# A nanobody against a Bacteroides DUF1579 domain-containing protein

Target: MKNLFLSTMIILSMLLGTSEMRAQTTEAQLNQVELLKQYFGTWKSDYKDTTYVFVMTAYGKGMQVNFKASTKGKVIWQCKQVWGYDKESDKILGMLLNRASSSTSFYVSWFISKNVNETIEYVVRNDGKLEKTNSQWKEDFKSRDMFIQSHMINNKTVSMRTFMRVK

Starting nanobody: QVQLQESGGGLVQPGGSLRLSCAASGTSTFTFLVGWYRQAPGKERELVASITYSGNAGYAESVEGRFTISRDNVKNTLYLQMNSLKPEDTAMYYCRDFQSGSWGQGTQVTVSS

This is the structural model for those sequences.
Amino acid sequence: MKNLFLSTMIILSMLLGTSEMRAQTTEAQLNQVELLKQYFGTWKSDYKDTTYVFVMTAYGKGMQVNFKASTKGKVIWQCKQVWGYDKESDKILGMLLNRASSSTSFYVSWFISKNVNETIEYVVRNDGKLEKTNSQWKEDFKSRDMFIQSHMINNKTVSMRTFMRVK
Amino acid sequence: QVQLQESGGGLVQPGGSLRLSCAASGTSTFTFLVGWYRQAPGKERELVASITYSGNAGYAESVEGRFTISRDNVKNTLYLQMNSLKPEDTAMYYCRDFQSGSWGQGTQVTVSS
Repeated sequence: MKNLFLSTMIILSMLLGTSEMRAQTTEAQLNQVELLKQYFGTWKSDYKDTTYVFVMTAYGKGMQVNFKASTKGKVIWQCKQVWGYDKESDKILGMLLNRASSSTSFYVSWFISKNVNETIEYVVRNDGKLEKTNSQWKEDFKSRDMFIQSHMINNKTVSMRTFMRVK
Repeated sequence: QVQLQESGGGLVQPGGSLRLSCAASGTSTFTFLVGWYRQAPGKERELVASITYSGNAGYAESVEGRFTISRDNVKNTLYLQMNSLKPEDTAMYYCRDFQSGSWGQGTQVTVSS
């Protein structure tokens, strides 16, 4: 009787646990501010004659980013970005500026898991409202020192880049 | 991987306008960062303008205010509108997709009276 009761409770607990854990745990609330810290540092990706460099540093509960693309030592594109945590949406909001900006990009970003961040790109309409674009980004932190960045357009991956941490 | 073809070059008088086009073909689309370069005789190839997928553009100082880069992500085409052309704009113009590393063959722009 004692052993049968324990076996029954264990089996029932396992079945209920798996079902309720999936329904109740619905991926526990991720700490977006803490997970954002995975970006901090300098990151490099090389492809053919082009080098991509992110310099990402903390600023309050957010971060600031300097990004450069260079070929043969000459800068071909660069921007500054600022990213801030928004408590009401529990999202990380971003804005991109370049040197000769004729337009400004806005981003809504969040970690969907401990290692994966998703970003939606927005532009400003003539009426001043944000309009979602067909451009999406994903960063997948494979380790402390490596992430893979994917760019998707119309739900198709159009590029993937491996970024490695630099000292 | 991405094959690029420029068009729209030609001979124009100072103060005139031209619109260059660059079509991407094959099974691929333009990626995140694309741009226009130019090369005048005896000079190095120099960046003229670049643009992101969402339309965030940058320009060389020498063309800012006169040239406008744009892209049509549906037609997979890159444009360069060149206004108030000067003799020093005379060059071979090339498009490039920076992430694929592809170059076009070029189109000649000649500005002379």

The site consists mostly of target strands, with some adjoining loops. Initially, binder Leu33, Leu47, Thr52 and Phe98 cover target Ile76 and Trp77, binder Tyr53 rests against target Ser135, His151 and Ile153, and binder Arg96 pairs with target Asp49.

All structures and binding outcomes here are predicted rather than measured. Numbering is sequential along each chain, not an antibody scheme. Substitutions are in the binder, and each is compared with the working design, the best so far.

## The CDR loops and the target strands

Is Ser50→Gln favourable or unfavourable for binding?

Prediction: Unfavourable. Ser50, in CDR2, only grazes target Ile76 and Trp77, and with glutamine no reliable pose emerges. The longer side chain may not fit.

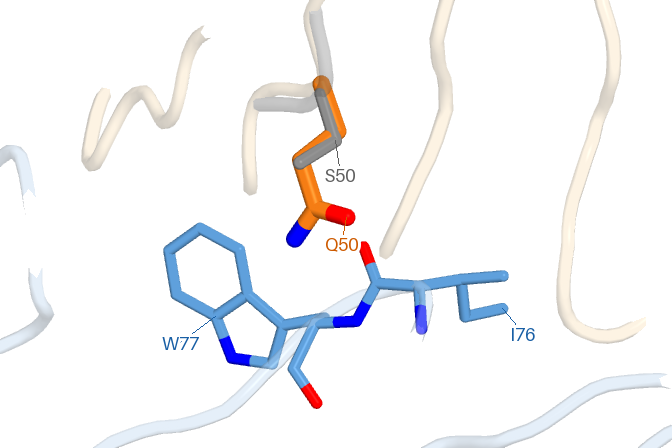
Ser50→Gln overlaid on the earlier pose near target Ile76 and Trp77, with the old side chain gray, the new orange and target residues blue. Dashes in these pictures mark polar contacts in a single prediction; the description keeps to bonds found in a majority of the models.

Would you expect Thr29→Ile to destabilise the complex?

Prediction: No, the complex is likely stabilised. Both side chains at this CDR1 position just brush target Val158. Elsewhere, binder Phe98 and Gln99 lose hydrogen bonds to target Tyr52 and Ser159, respectively, so the contacts do not explain the gain. Ile29 joins the working design.

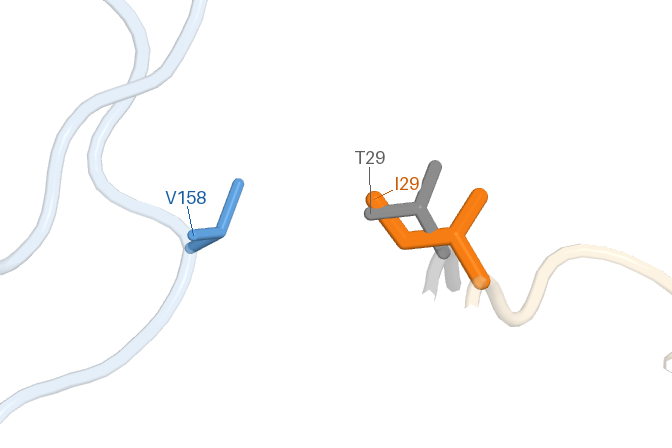
Thr29→Ile beside target Val158.

Would one anticipate Thr52→Tyr/Gln99→Arg to bind less well than the working design?

Prediction: Yes, much weaker binding is anticipated, with no dependable pose. Binder Thr52 lies against target Trp77, while Gln99, in CDR3, touches target Ser159 and hydrogen-bonds to Arg161. Tyrosine could crowd the tryptophan, or the two arginines could repel each other.

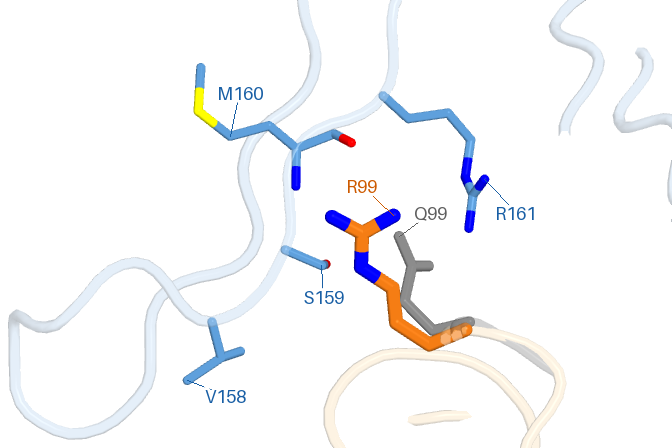
Gln99→Arg overlaid on the earlier pose near target Val158, Ser159 and Arg161.

Is Tyr53→Val/Tyr59→Phe expected to increase affinity?

Prediction: No; a large decrease is expected, and the pose becomes uncertain. In CDR2, Tyr53 covers target Ser135, His151 and Ile153, and Tyr59 meets target Ala100. Losing a whole ring seems more disruptive than losing a hydroxyl, but this design cannot separate the two.

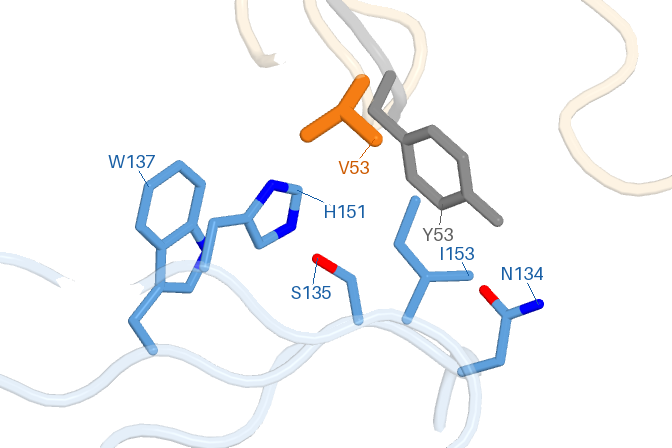
Tyr53→Val among target Asn134, Ser135, His151 and Ile153.

Is the Phe98→Ile design a tighter or a looser binder?

Prediction: Much looser. The CDR3 phenylalanine sits against target Ile76, and isoleucine yields no convincing complex. Being hydrophobic is apparently not enough here.

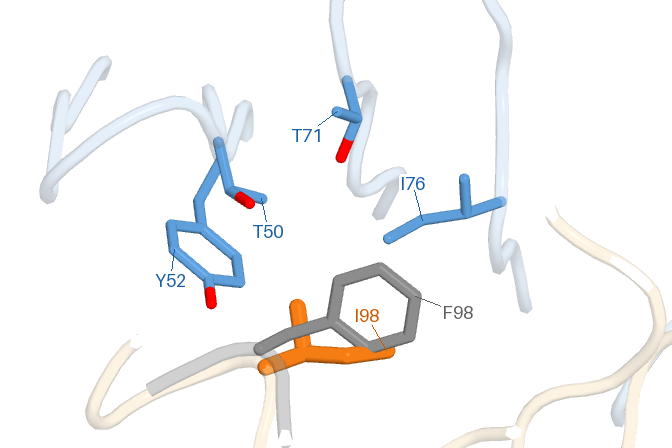
Phe98→Ile near target Thr50, Tyr52, Thr71 and Ile76.

## CDR2 and its neighbours

State whether Ala57→Pro is favourable or unfavourable for binding.

Prediction: Favourable. Alanine's backbone hydrogen bond to target Asn98 gives way to proline's contact with target Ala100. The ring may also steady CDR2 in a suitable shape. Pro57 is carried forward.

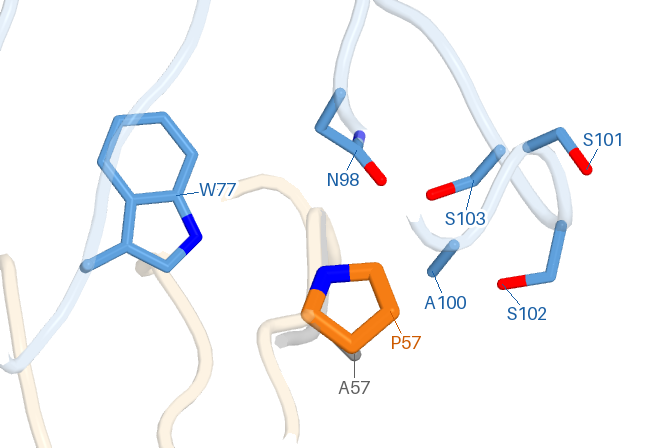
Ala57→Pro beside target Asn98, Ala100 and Ser103.

Would you expect Leu33→Met/Ser54→Thr to destabilise the complex?

Prediction: Yes, probably severely, as no reliable pose remains. Leu33, in CDR1, nestles against target Ile76 and Trp77, and binder Ser54 hydrogen-bonds to target Glu121. Both substitutions preserve the general chemistry, suggesting that shape matters at one or both positions.

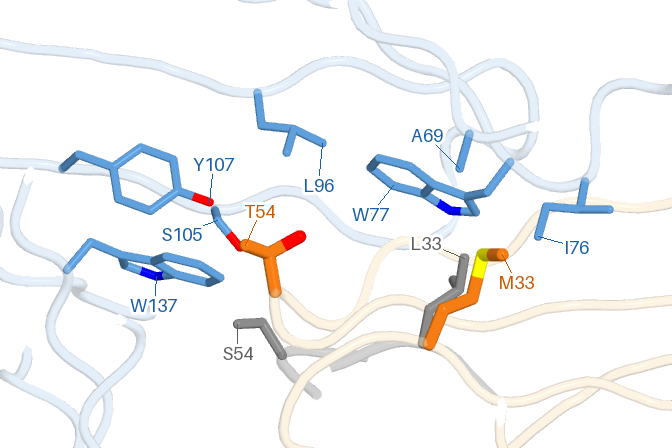
Leu33→Met/Ser54→Thr overlaid on the earlier pose near target Ile76, Trp77 and Ser105.

Would one anticipate Thr52→Phe/Phe98→Met to bind less well?

Prediction: Yes, far weaker binding is anticipated, without a settled pose. A bulky ring replaces the threonine on target Trp77, and a flexible chain replaces the ring on target Thr71 and Ile76. Either could be responsible.

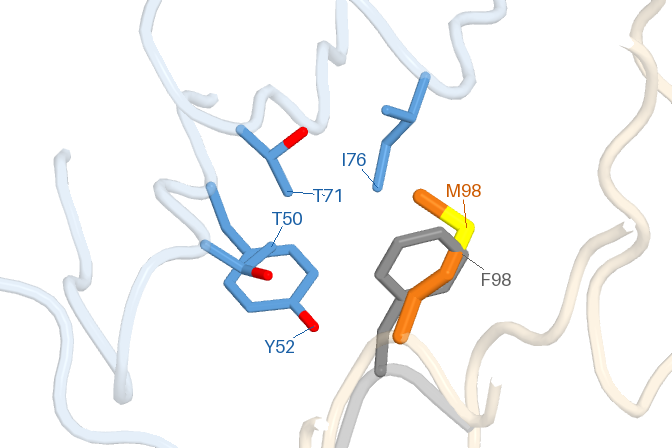
Phe98→Met overlaid on the earlier pose near target Thr50, Thr71 and Ile76.

Is Pro57→Leu expected to increase affinity?

Prediction: No; a steep decrease is expected. Proline contacts target Ala100, whereas leucine leaves the pose in doubt. Since alanine is tolerated, leucine may simply be too large.

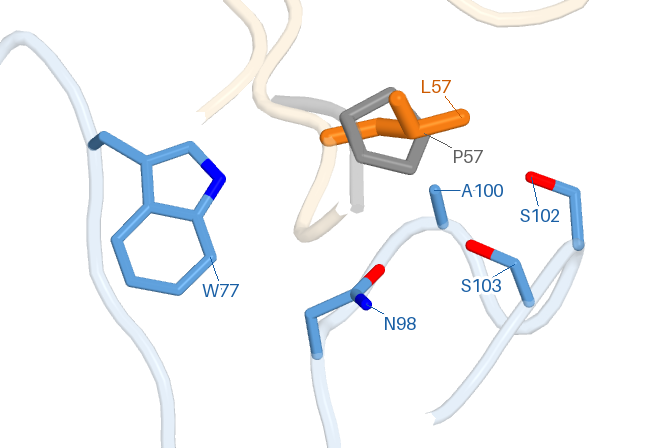
Pro57→Leu overlaid on the earlier pose near target Asn98 and Ala100.

Relative to the working design, does Tyr53→Arg bind more tightly or more loosely?

Prediction: Far more loosely, with no trustworthy pose. A flexible, charged side chain probably cannot replace the flat ring against target Ser135, His151 and Ile153.

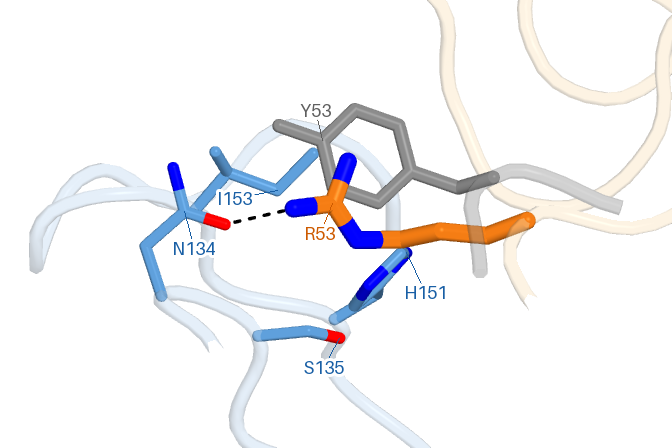
Tyr53→Arg among target Asn134, Ser135, His151 and Ile153.

## Around target Ile76, His151 and Asp49

Is Gly58→Tyr/Phe98→Trp favourable or unfavourable for binding?

Prediction: Strongly favourable. Gly58, in CDR2, scarcely reaches target Trp77, but tyrosine lies along Val75, Ile76, Trp77 and Gln78. Trp98 keeps the contact with target Ile76, adds Thr50 and hydrogen-bonds to Thr71, something a phenylalanine ring cannot do. Binder Gln99 also gains a backbone hydrogen bond to target Tyr47.

Both rings plausibly fill unused space, though their separate contributions are unknown. Both enter the working design.

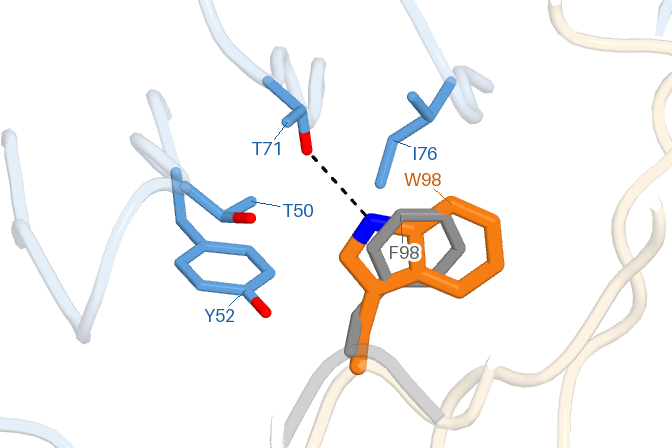
Phe98→Trp near target Thr50, Tyr52, Thr71 and Ile76.

Would you expect Tyr53→Leu/Arg96→Met to destabilise the complex?

Prediction: Yes, it is likely much less stable, and no clear pose forms. Binder Tyr53 now hydrogen-bonds to target Asn134 as well as covering its patch, and Arg96, in CDR3, forms a salt bridge with target Asp49. The replacements can supply neither polar interaction, and either loss could matter.

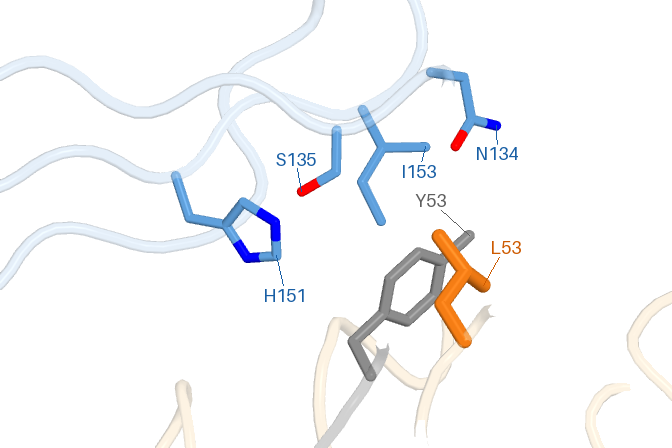
Tyr53→Leu among target Asn134, Ser135, His151 and Ile153.

Would one anticipate Trp98→Ile to bind less well?

Prediction: Yes, much weaker binding is anticipated. Isoleucine still touches target Ile76 but loses Thr50 and the hydrogen bond to Thr71. The binder shifts: its Phe32 gains target His151, while its Thr31 leaves Val158, Leu33 leaves Ile76, and Tyr53 loses its bond to Asn134. Even with Tyr58 present, position 98 appears to need a broad ring.

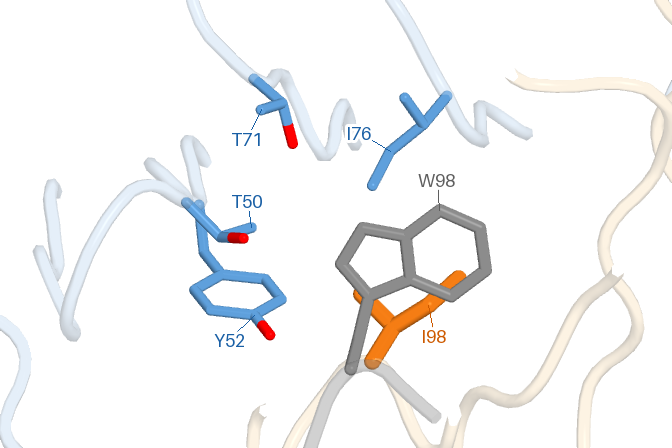
Trp98→Ile near target Thr50, Tyr52, Thr71 and Ile76.

Is Ser50→Gly expected to increase affinity?

Prediction: No; a large decrease is expected, with the pose unresolved. Binder Ser50 now hydrogen-bonds to the backbone of target Ile76, and glycine removes the hydroxyl. Together with the glutamine result, this suggests a place for a small polar side chain.

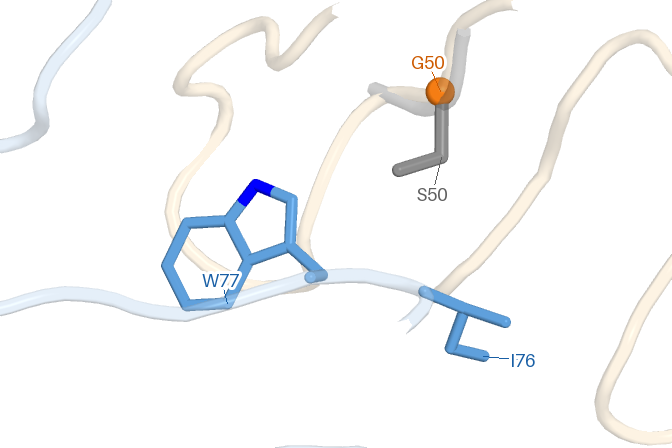
Ser50→Gly overlaid on the earlier pose near target Ile76 and Trp77.

Is the Arg96→Leu design a tighter or a looser binder?

Prediction: Much looser. The salt bridge to target Asp49 disappears, and leucine makes no lasting contact in its place. Binder Gly55 and Asn56 also lose hydrogen bonds to target Ser103, so the charge pair may help seat the wider interface.

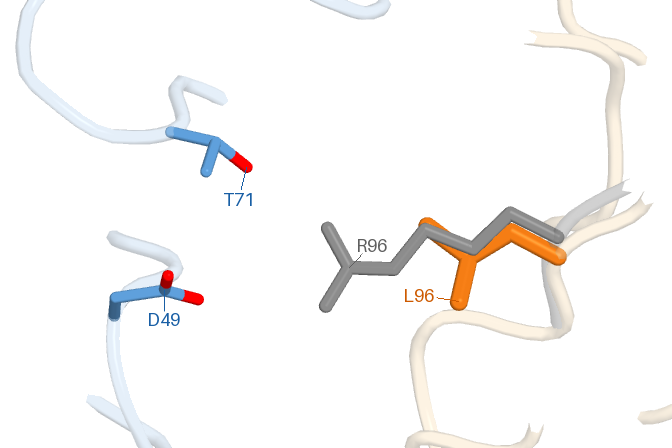
Arg96→Leu near target Asp49 and Thr71.

## CDR3 and CDR1

State whether Gln99→Ile is favourable or unfavourable for binding.

Prediction: Strongly unfavourable, with no credible pose. Binder Gln99 lies against target Tyr47 and hydrogen-bonds to it through both backbone and side chain. Branched, nonpolar isoleucine lacks the amide that probably suits this spot.

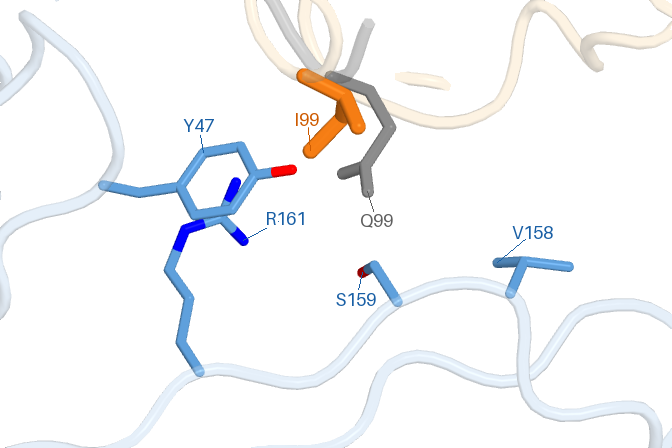
Gln99→Ile near target Tyr47, Ser159 and Arg161.

Would you expect Ser28→Gly to destabilise the complex?

Prediction: No, the complex is likely stabilised. Neither residue keeps contact with the target, but nearby binder Thr31 gains target Ile153 while Phe32 loses target Trp137. Glycine may let CDR1 settle differently, although the contacts give no clear explanation. Gly28 is kept.

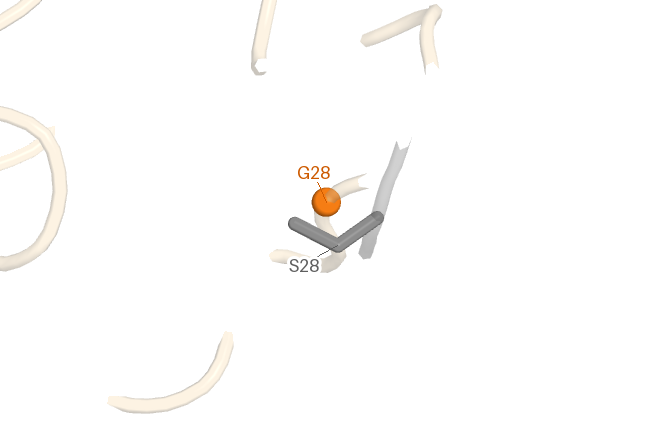
Ser28→Gly, with no target residue close enough to be drawn.

## The whole interface

The best design carries Ser28→Gly/Thr29→Ile/Ala57→Pro/Gly58→Tyr/Phe98→Trp. It is predicted to bind far better than the starting nanobody, with a confidently modelled interface.

Final nanobody: QVQLQESGGGLVQPGGSLRLSCAASGTGIFTFLVGWYRQAPGKERELVASITYSGNPYYAESVEGRFTISRDNVKNTLYLQMNSLKPEDTAMYYCRDWQSGSWGQGTQVTVSS

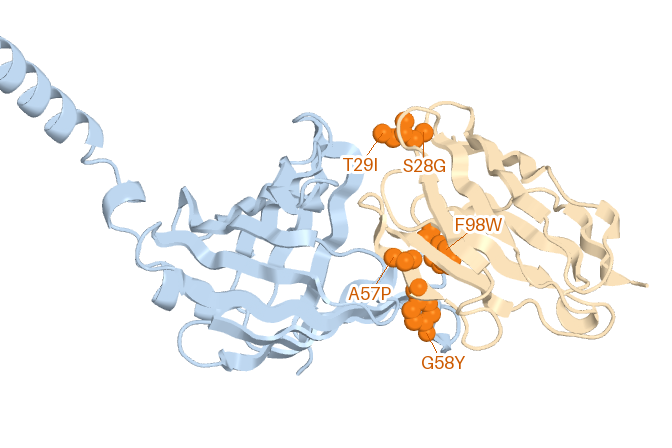
The final complex, with the target pale blue, the binder pale orange and the side chains that differ from the start as orange spheres.

The predictions favour broad aromatic coverage: binder Tyr58 along target Val75 to Gln78, Trp98 against target Thr50, Thr71 and Ile76, and Tyr53 on the patch around target His151. They also favour well-matched polar partners: small Ser50 at the target Ile76 backbone, positive Arg96 at target Asp49, and Gln99 by target Tyr47 and Arg161. Proline is preferred at binder position 57, while Gly28 and Ile29 help for less clear reasons.

Substitutions to avoid include isoleucine at binder 98 or 99, arginine at 53, leucine at 57 or 96, and glutamine or glycine at 50. Binder Leu33, Thr52, Ser54 and Tyr59 are changed only in unfavourable pairs, so keeping them is prudent, but their individual requirements remain open.